Substitutions in a nanobody against a Hyphomicrobium DNA-binding protein

The surface this nanobody covered was a patch of loops and adjoining helices, where leucine, valine and proline side chains lay among charged ones. It belonged to the methylated-DNA-(protein)-cysteine S-methyltransferase DNA binding protein of Hyphomicrobium. All structures and outcomes here were computed, not measured.

Target sequence: MVLPVKAELLKLLRKIPLGRVASSDRLASELGVPAPLVVMLMGQLSEDERDLVPWHRVVAKGGAIGRGPHRDQQFARLVREGVMVSPAGIVQDLERHMISGFDDKSLLAKAPEEPSKMGGRSRGMKDRP

Starting nanobody: QVQLVESGGGLVQAGGSLRLSCAASGRTSSIEFIGWFRQAPGKEREIVGAIDLKYGSTYYADSVRGRVTISRDYAQNTVYLQMNSLKPEDTAVYYCAARLKSSTGNMLYAGSYDYWGQGTQVTVSS

Folding the sequences together gives this model.
Amino acid sequence: MVLPVKAELLKLLRKIPLGRVASSDRLASELGVPAPLVVMLMGQLSEDERDLVPWHRVVAKGGAIGRGPHRDQQFARLVREGVMVSPAGIVQDLERHMISGFDDKSLLAKAPEEPSKMGGRSRGMKDRP
Amino acid sequence: QVQLVESGGGLVQAGGSLRLSCAASGRTSSIEFIGWFRQAPGKEREIVGAIDLKYGSTYYADSVRGRVTISRDYAQNTVYLQMNSLKPEDTAVYYCAARLKSSTGNMLYAGSYDYWGQGTQVTVSS
Repeated sequence: MVLPVKAELLKLLRKIPLGRVASSDRLASELGVPAPLVVMLMGQLSEDERDLVPWHRVVAKGGAIGRGPHRDQQFARLVREGVMVSPAGIVQDLERHMISGFDDKSLLAKAPEEPSKMGGRSRGMKDRP
Repeated sequence: QVQLVESGGGLVQAGGSLRLSCAASGRTSSIEFIGWFRQAPGKEREIVGAIDLKYGSTYYADSVRGRVTISRDYAQNTVYLQMNSLKPEDTAVYYCAARLKSSTGNMLYAGSYDYWGQGTQVTVSS
């Protein structure tokens, strides 16, 4: 059976803006389903599905990235998009990156700071990920 | 190799609108992000926004949020910057830049972009 929830999940994932993240809890709330179902569906994405949606922008409510075989790829993709992640796998400055909802206003909220602002007046070399 | 050509710049009254185009050619499948940057006289080049060519998702700098939209025409390998409610402060040379999938660094940082257009002048008068 093709699950309508999975199709709607894929649509929601495409709405997560560049440089932002969404929690699995927020996705579950938006879909009207239990959070464990979203976690399961995310873990079962096929290679083709992972190629079509920004799955790497989904984190736990506290900003932790996934722990499965795709963790290193998720880490690298987030950093490339201006979302800094600690070595322990926690999104830094989470309030700036986490979307608060999928309505237009929540999706247009603050962008992440440019990575070089604190120390980048002189060079961008010091903050390499 | 990738080549980028901006167009659509010009003179516009405050409150007006312009649409800039960035036509990409060459090995465009190697591009991950197209970024729009601007440089006003005496100021550093700053990001305006970016688009992820794989998913179509966009980023906008705070200074332009709510006033600009980045979109893509897949058939023509062209990215657009629609700018509305223009202010004199928006006067600058606007550049599009391409960030390759193979490049490193943060996409918000101009130095991480591999190819640049020549720029197009936007002048907003009162």

Numbering is sequential along each chain, with no antibody scheme. In the starting model, CDR2 lay across the target's Pro17, Leu18 and Asp51 to Pro54, and formed salt bridges with its Asp51 and Arg57. CDR1 and CDR3 converged on the target's Arg80 and Glu81. A script chose the substitutions, all in the binder, and each mutant was built on and compared with the working design, the best one so far.

(1) Y55F/A110S. The binder's Tyr55 rested on the target's Leu52, Val53 and Pro54, and hydrogen-bonded to the Val53 backbone and Arg77; Ala110 had no stable contact. The predicted effect on binding was favorable, and this became the working design. Phe55 kept the nonpolar contacts without the hydrogen bonds, Ser110 found no partner, and the binder's Phe33 slipped off the target's Glu81. The ring apparently mattered more than its hydroxyl, although the gain could not be assigned to either substitution.

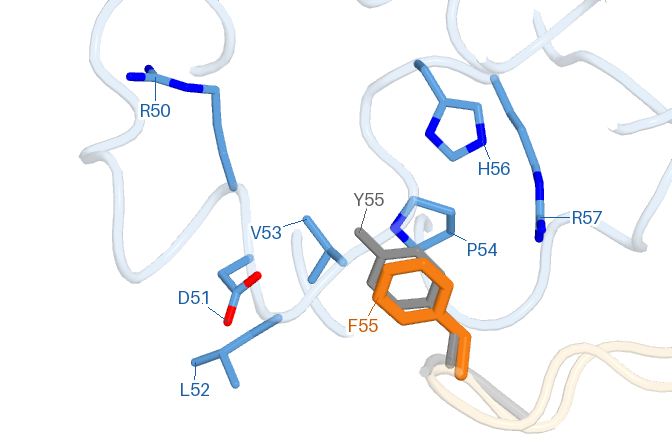
Y55F beside target Leu52, Val53 and Pro54, with the old side chain gray, the new one orange and target residues blue. Only one of the repeated predictions is pictured each time, with dashes for its possible hydrogen bonds; some don't hold up in repeat predictions, and the text doesn't count them.

(2) F55N/S103L. The binder's Phe55 covered the target's Leu52 to Pro54, and the Ser103 backbone hydrogen-bonded to the target's Arg80. The mutant's affinity was estimated to be far below that of the working design. It could not be docked with confidence. A small amide would cover that nonpolar patch poorly, and leucine might have disturbed the CDR3 backbone.

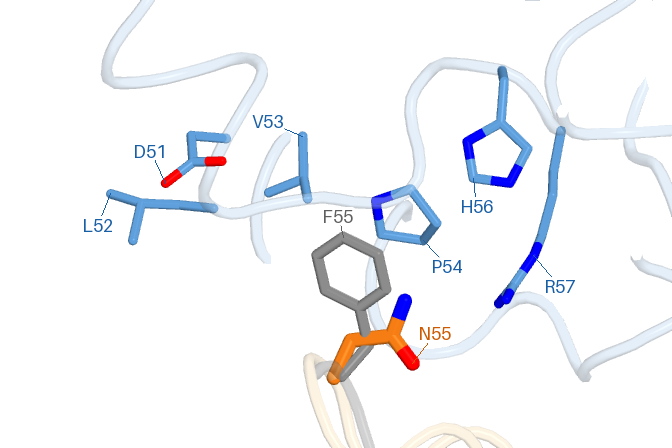
F55N laid onto the earlier design's pose, near target Leu52, Val53 and Pro54.

(3) Y59F/G105N. The binder's Tyr59 leaned on the target's Leu18, while Gly105 only grazed its Arg80. After these substitutions, the target was expected to be bound much more weakly. No reliable pose emerged. Glycine allows backbone angles that most residues resist, so CDR3 may have needed it, but the missing tyrosine hydroxyl could also have mattered.

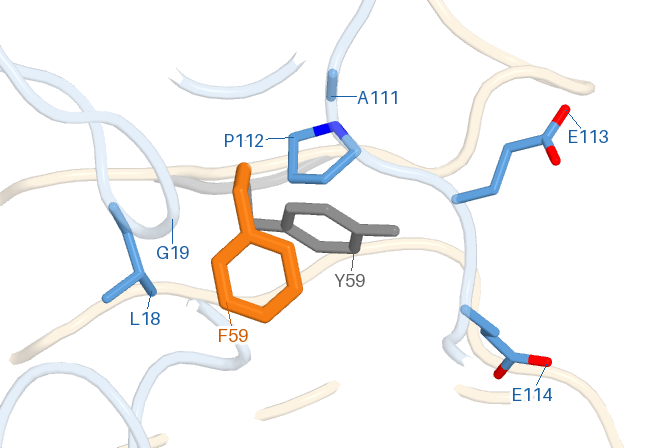
Y59F laid onto the earlier design's pose, near target Leu18, Ala111 and Pro112.

(4) I51P/S103Y. The binder's Ile51 brushed the target's Leu18, and Ser103 made its backbone hydrogen bond to the target's Arg80. The pair made for a far poorer predicted binder. Its placement on the target was uncertain. Proline removes a backbone NH and could have distorted the strand entering CDR2, while tyrosine added considerable bulk to CDR3.

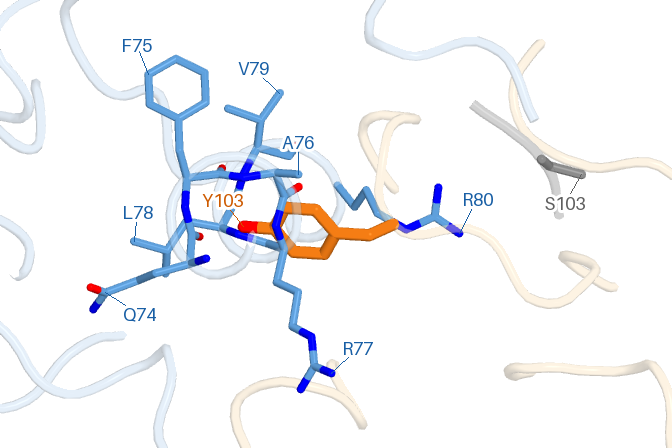
S103Y laid onto the earlier design's pose, near target Arg77, Val79 and Arg80.

(5) F55Y/S103Y. The binder's Phe55 sat on the target's Leu52 to Pro54, with Ser103 bonded through its backbone to the target's Arg80. With these tyrosines, the modelled binder held the target much less firmly. The pose shifted: Tyr55 recovered its original hydrogen bonds, but Tyr103 scarcely reached Arg80. Since the starting design had accommodated Tyr55, position 103 was the likelier source of so large a loss.

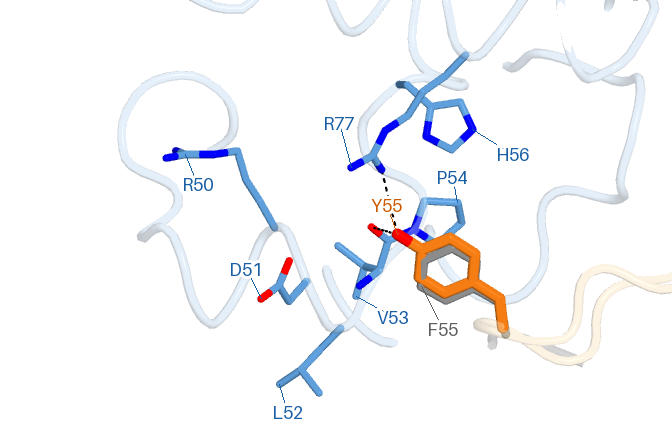
F55Y among target Leu52, Val53, Pro54 and Arg77.

(6) S57Q/S102M. The binder's Ser57 nestled against the target's Pro17 and Leu18 and hydrogen-bonded to its Arg57; Ser102 had no lasting contact. Predicted affinity fell sharply. In a shifted pose, Gln57 kept Pro17 and Arg57 and reached the target's Arg14 backbone, but left Leu18. Met102 engaged nothing. The longer glutamine may have traded a close fit for a less useful hydrogen bond.

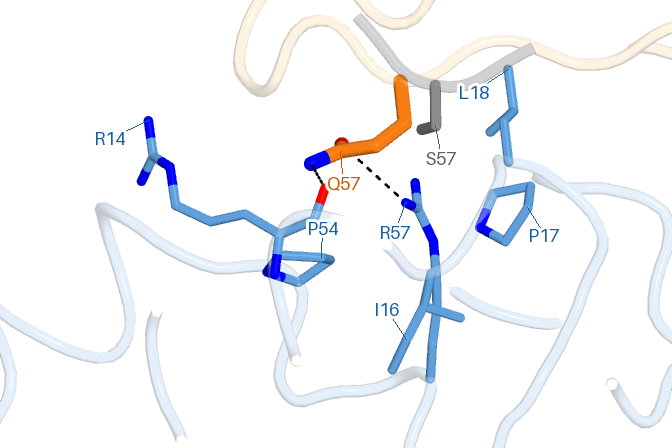
S57Q near target Arg14, Pro17, Leu18 and Arg57.

(7) R99L/L108P. The binder's Arg99 stood close to the like charge of the target's Arg80, and the binder's Leu108 lightly touched the target's Gly82. The computed effect on binding was strongly unfavorable. The nanobody adopted a different pose, with Leu99 on the target's Pro36 and Pro108 against its Val58 to Ala60, Ile65 and Gly66. Proline may have reshaped CDR3 so that it no longer suited the original site.

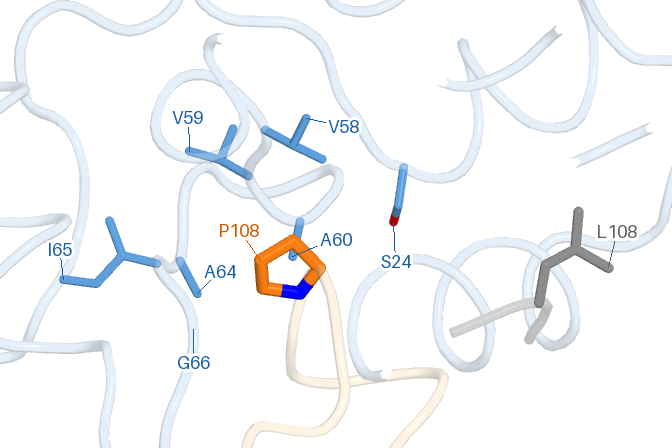
L108P with the old binder laid onto the new pose, near target Val58, Val59, Ala60 and Ile65.

(8) R99L/Y109Q. The binder's Arg99 faced the positive charge of the target's Arg80, while Tyr109 had no consistent contact. Affinity was estimated to be far higher than that of the working design, which this mutant replaced. Leu99 now lay against Arg80, as did the binder's Glu32 and Phe33, and its Gly105 backbone gained a hydrogen bond to the same residue. Gln109 stayed clear of the target. Removing the repulsion probably let the loops close around the arginine, though an indirect contribution from Gln109 remained possible. The contrast with mutant 7 also cast suspicion on that mutant's proline.

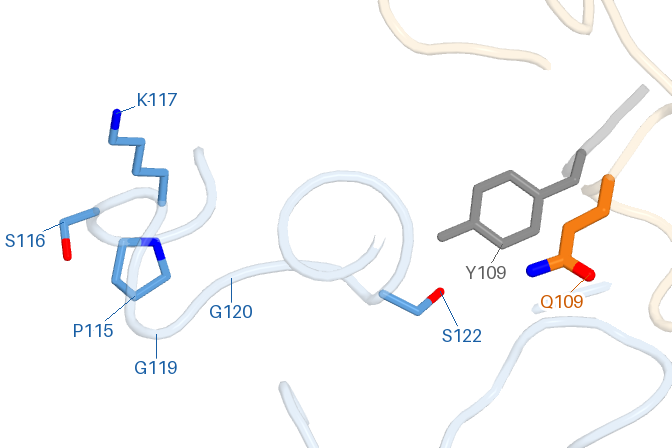
Y109Q with target Pro115, Ser116 and Lys117 drawn.

(9) F33Y/L99R. The binder's Phe33 contacted the target's Leu18, Arg80 and Glu81, and Leu99 flanked Arg80. Following this change, the target was predicted to be bound far less well. Tyr33 retained only Leu18, and Arg99 restored the like-charge pairing. Arg80 lost its packing with the binder's Glu32 and its hydrogen bonds to the Leu100 and Gly105 backbones. Gln109 was still present, which supported a role for position 99, but the added hydroxyl at 33 may have shared the blame.

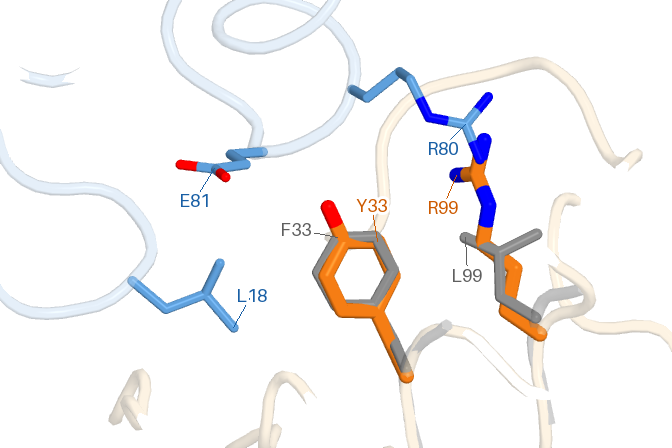
F33Y and L99R around target Leu18, Arg80 and Glu81.

(10) A50F/L99E. The binder's Ala50 just reached the target's Leu18, and Leu99 rested against its Arg80. These substitutions made for a much weaker binder in the prediction. No dependable pose was found. Glutamate might have paired with Arg80, but would also have sat near the binder's Glu32 and the target's Glu81. Alternatively, phenylalanine may have overfilled the space beside Leu18.

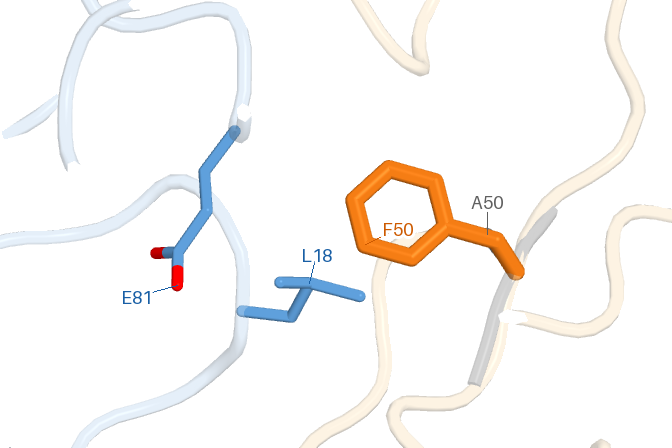
A50F laid onto the earlier design's pose, near target Leu18 and Glu81.

(11) F33I/F55T. The binder's Phe33 spanned the target's Leu18, Arg80 and Glu81, while Phe55 covered its Leu52 to Pro54. With both replaced, the binder was computed to hold the target far more loosely. The model gave no trustworthy complex. Smaller, branched side chains probably could not match the broad faces of the rings, though either loss might have sufficed.

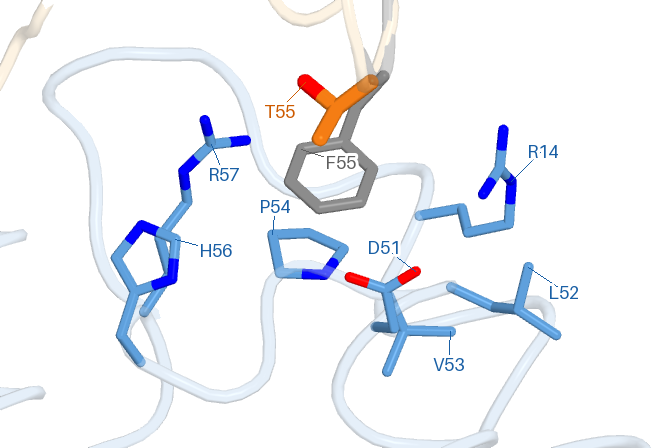
F55T laid onto the earlier design's pose, near target Leu52, Val53 and Pro54.

(12) E32S/S57Q. The binder's Glu32 lay along the target's Arg80 in a salt bridge, and Ser57 touched the target's Pro17, Leu18 and Arg57. Expected affinity was greatly reduced. Ser32 offered Arg80 only a hydrogen bond, and Gln57 again exchanged Leu18 for the Arg14 backbone. The binder's Leu99 and Gly105 lost their hold on Arg80, and its Asp62 lost a salt bridge to the target's Arg96. The acid had plausibly helped hold Arg80 in place, although Gln57 had already appeared in a weaker mutant.

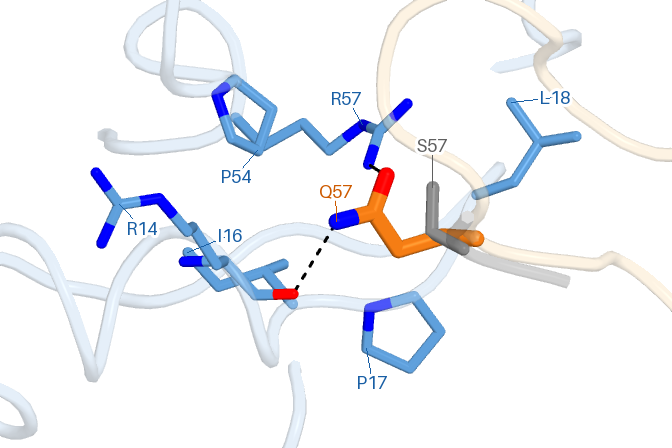
S57Q beside target Arg14, Pro17, Leu18 and Arg57.

(13) F55D/M107V. The binder's Phe55 lay over the target's Leu52 to Pro54; Met107 contacted the target's Leu18 and Glu81 and shared a backbone-to-backbone hydrogen bond with its Arg80. The predicted effect was highly unfavorable. No convincing pose resulted. Aspartate would have put a negative charge on a nonpolar patch near the target's Asp51, and valine probably lacked methionine's reach.

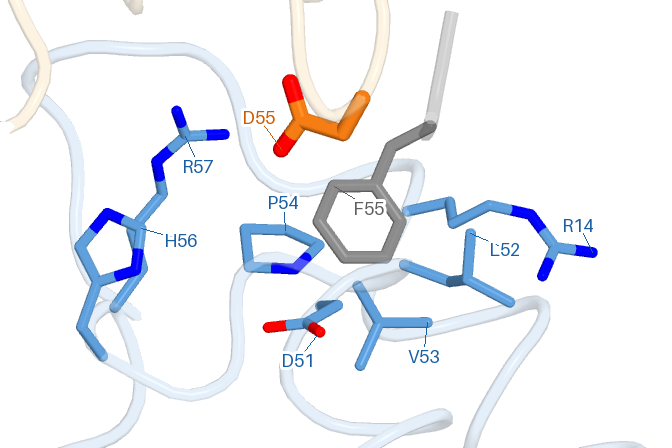
F55D near target Asp51, Leu52, Val53 and Pro54.

(14) D52E/L108F. The binder's Asp52 touched the target's Leu18 and formed a salt bridge with its Arg57, close to the like-charged Glu81. The binder's Leu108 rested on the target's Gly82. Estimated affinity was much lower than the working design's. Glu52 kept the same partners and Phe108 added the target's Pro115, but the pose moved. The binder's Thr58 lost its backbone hydrogen bond to Leu18, and Asp62 its salt bridge to Arg96. One or both larger side chains had probably nudged the binder out of register.

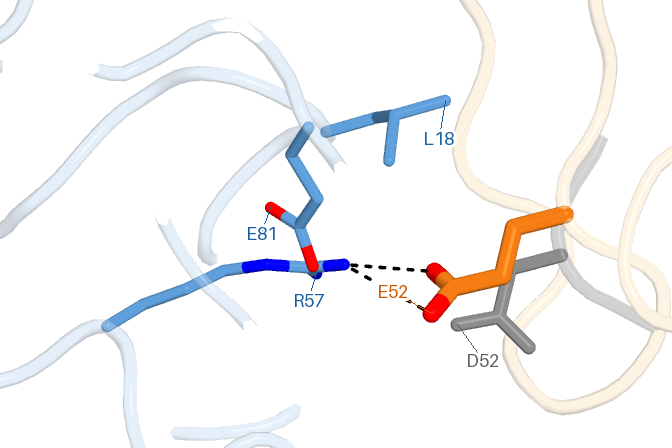
D52E among target Leu18, Arg57 and Glu81.

(15) F33L/T104K. The binder's Phe33 met the target's Leu18, Arg80 and Glu81, while Thr104 skimmed Arg80. Afterwards the target was predicted to be bound less well, though the drop was milder than in the other weakened mutants. Leu33 reached only Leu18, Lys104 had no stable contact, and the Gly105 hydrogen bond to Arg80 disappeared. Leucine apparently filled only part of the ring's role, and a lysine near Arg80 may have added repulsion.

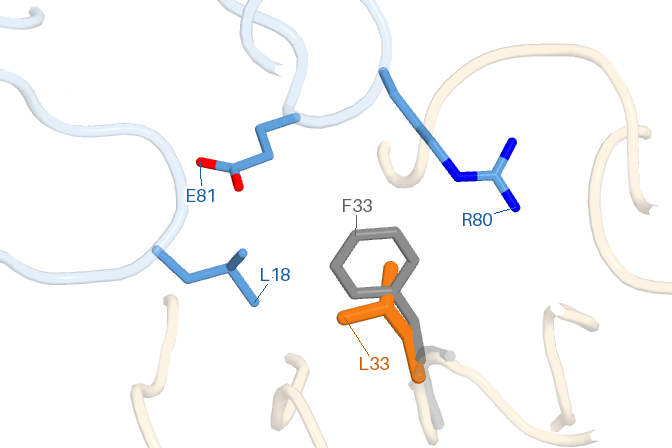
F33L beside target Leu18, Arg80 and Glu81.

The best design overall was mutant 8, carrying Y55F/R99L/Y109Q/A110S relative to the start. Its predicted binding was far better than the starting nanobody's, and its interface was modelled with confidence.

Final sequence: QVQLVESGGGLVQAGGSLRLSCAASGRTSSIEFIGWFRQAPGKEREIVGAIDLKFGSTYYADSVRGRVTISRDYAQNTVYLQMNSLKPEDTAVYYCAALLKSSTGNMLQSGSYDYWGQGTQVTVSS

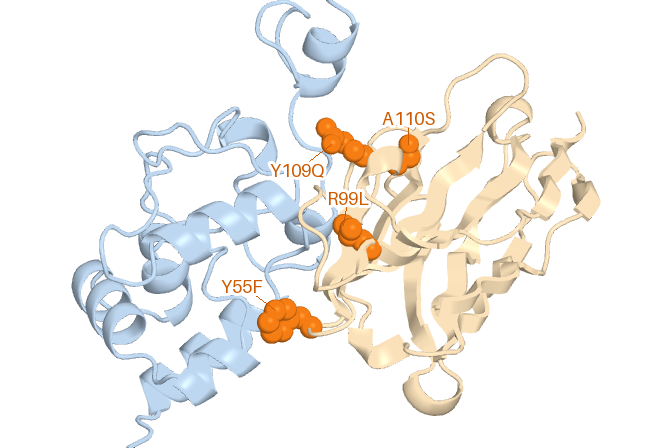
The whole final complex, with the target pale blue, the binder pale orange and the side chains that differ from the start as orange spheres.

The predictions favored a binder that enclosed the target's Arg80. This took an acid at binder position 32, phenylalanine at 33, an uncharged leucine at 99, and backbone hydrogen bonds from Leu100, Ser103, Gly105 and Met107. The target's Leu18 formed a second center, surrounded by the binder's Phe33, Asp52, Ser57, Tyr59 and Met107, with short polar side chains at 52 and 57 engaging the target's Arg57. The target's Leu52 to Pro54 patch suited an aromatic ring at binder position 55, with no apparent need for a hydroxyl. At the edges, the binder's Lys54 and Asp62 paired with the target's Asp51 and Arg96.

The predictions disfavored positive charge near the target's Arg80, small polar residues at binder position 55, any tested replacement of Phe33, added bulk at 50, 52, 57, 103, 105 or 108, and proline at 51 or 108. Because every mutant carried a pair of substitutions, these preferences remained inferences, best supported where a position had been varied repeatedly.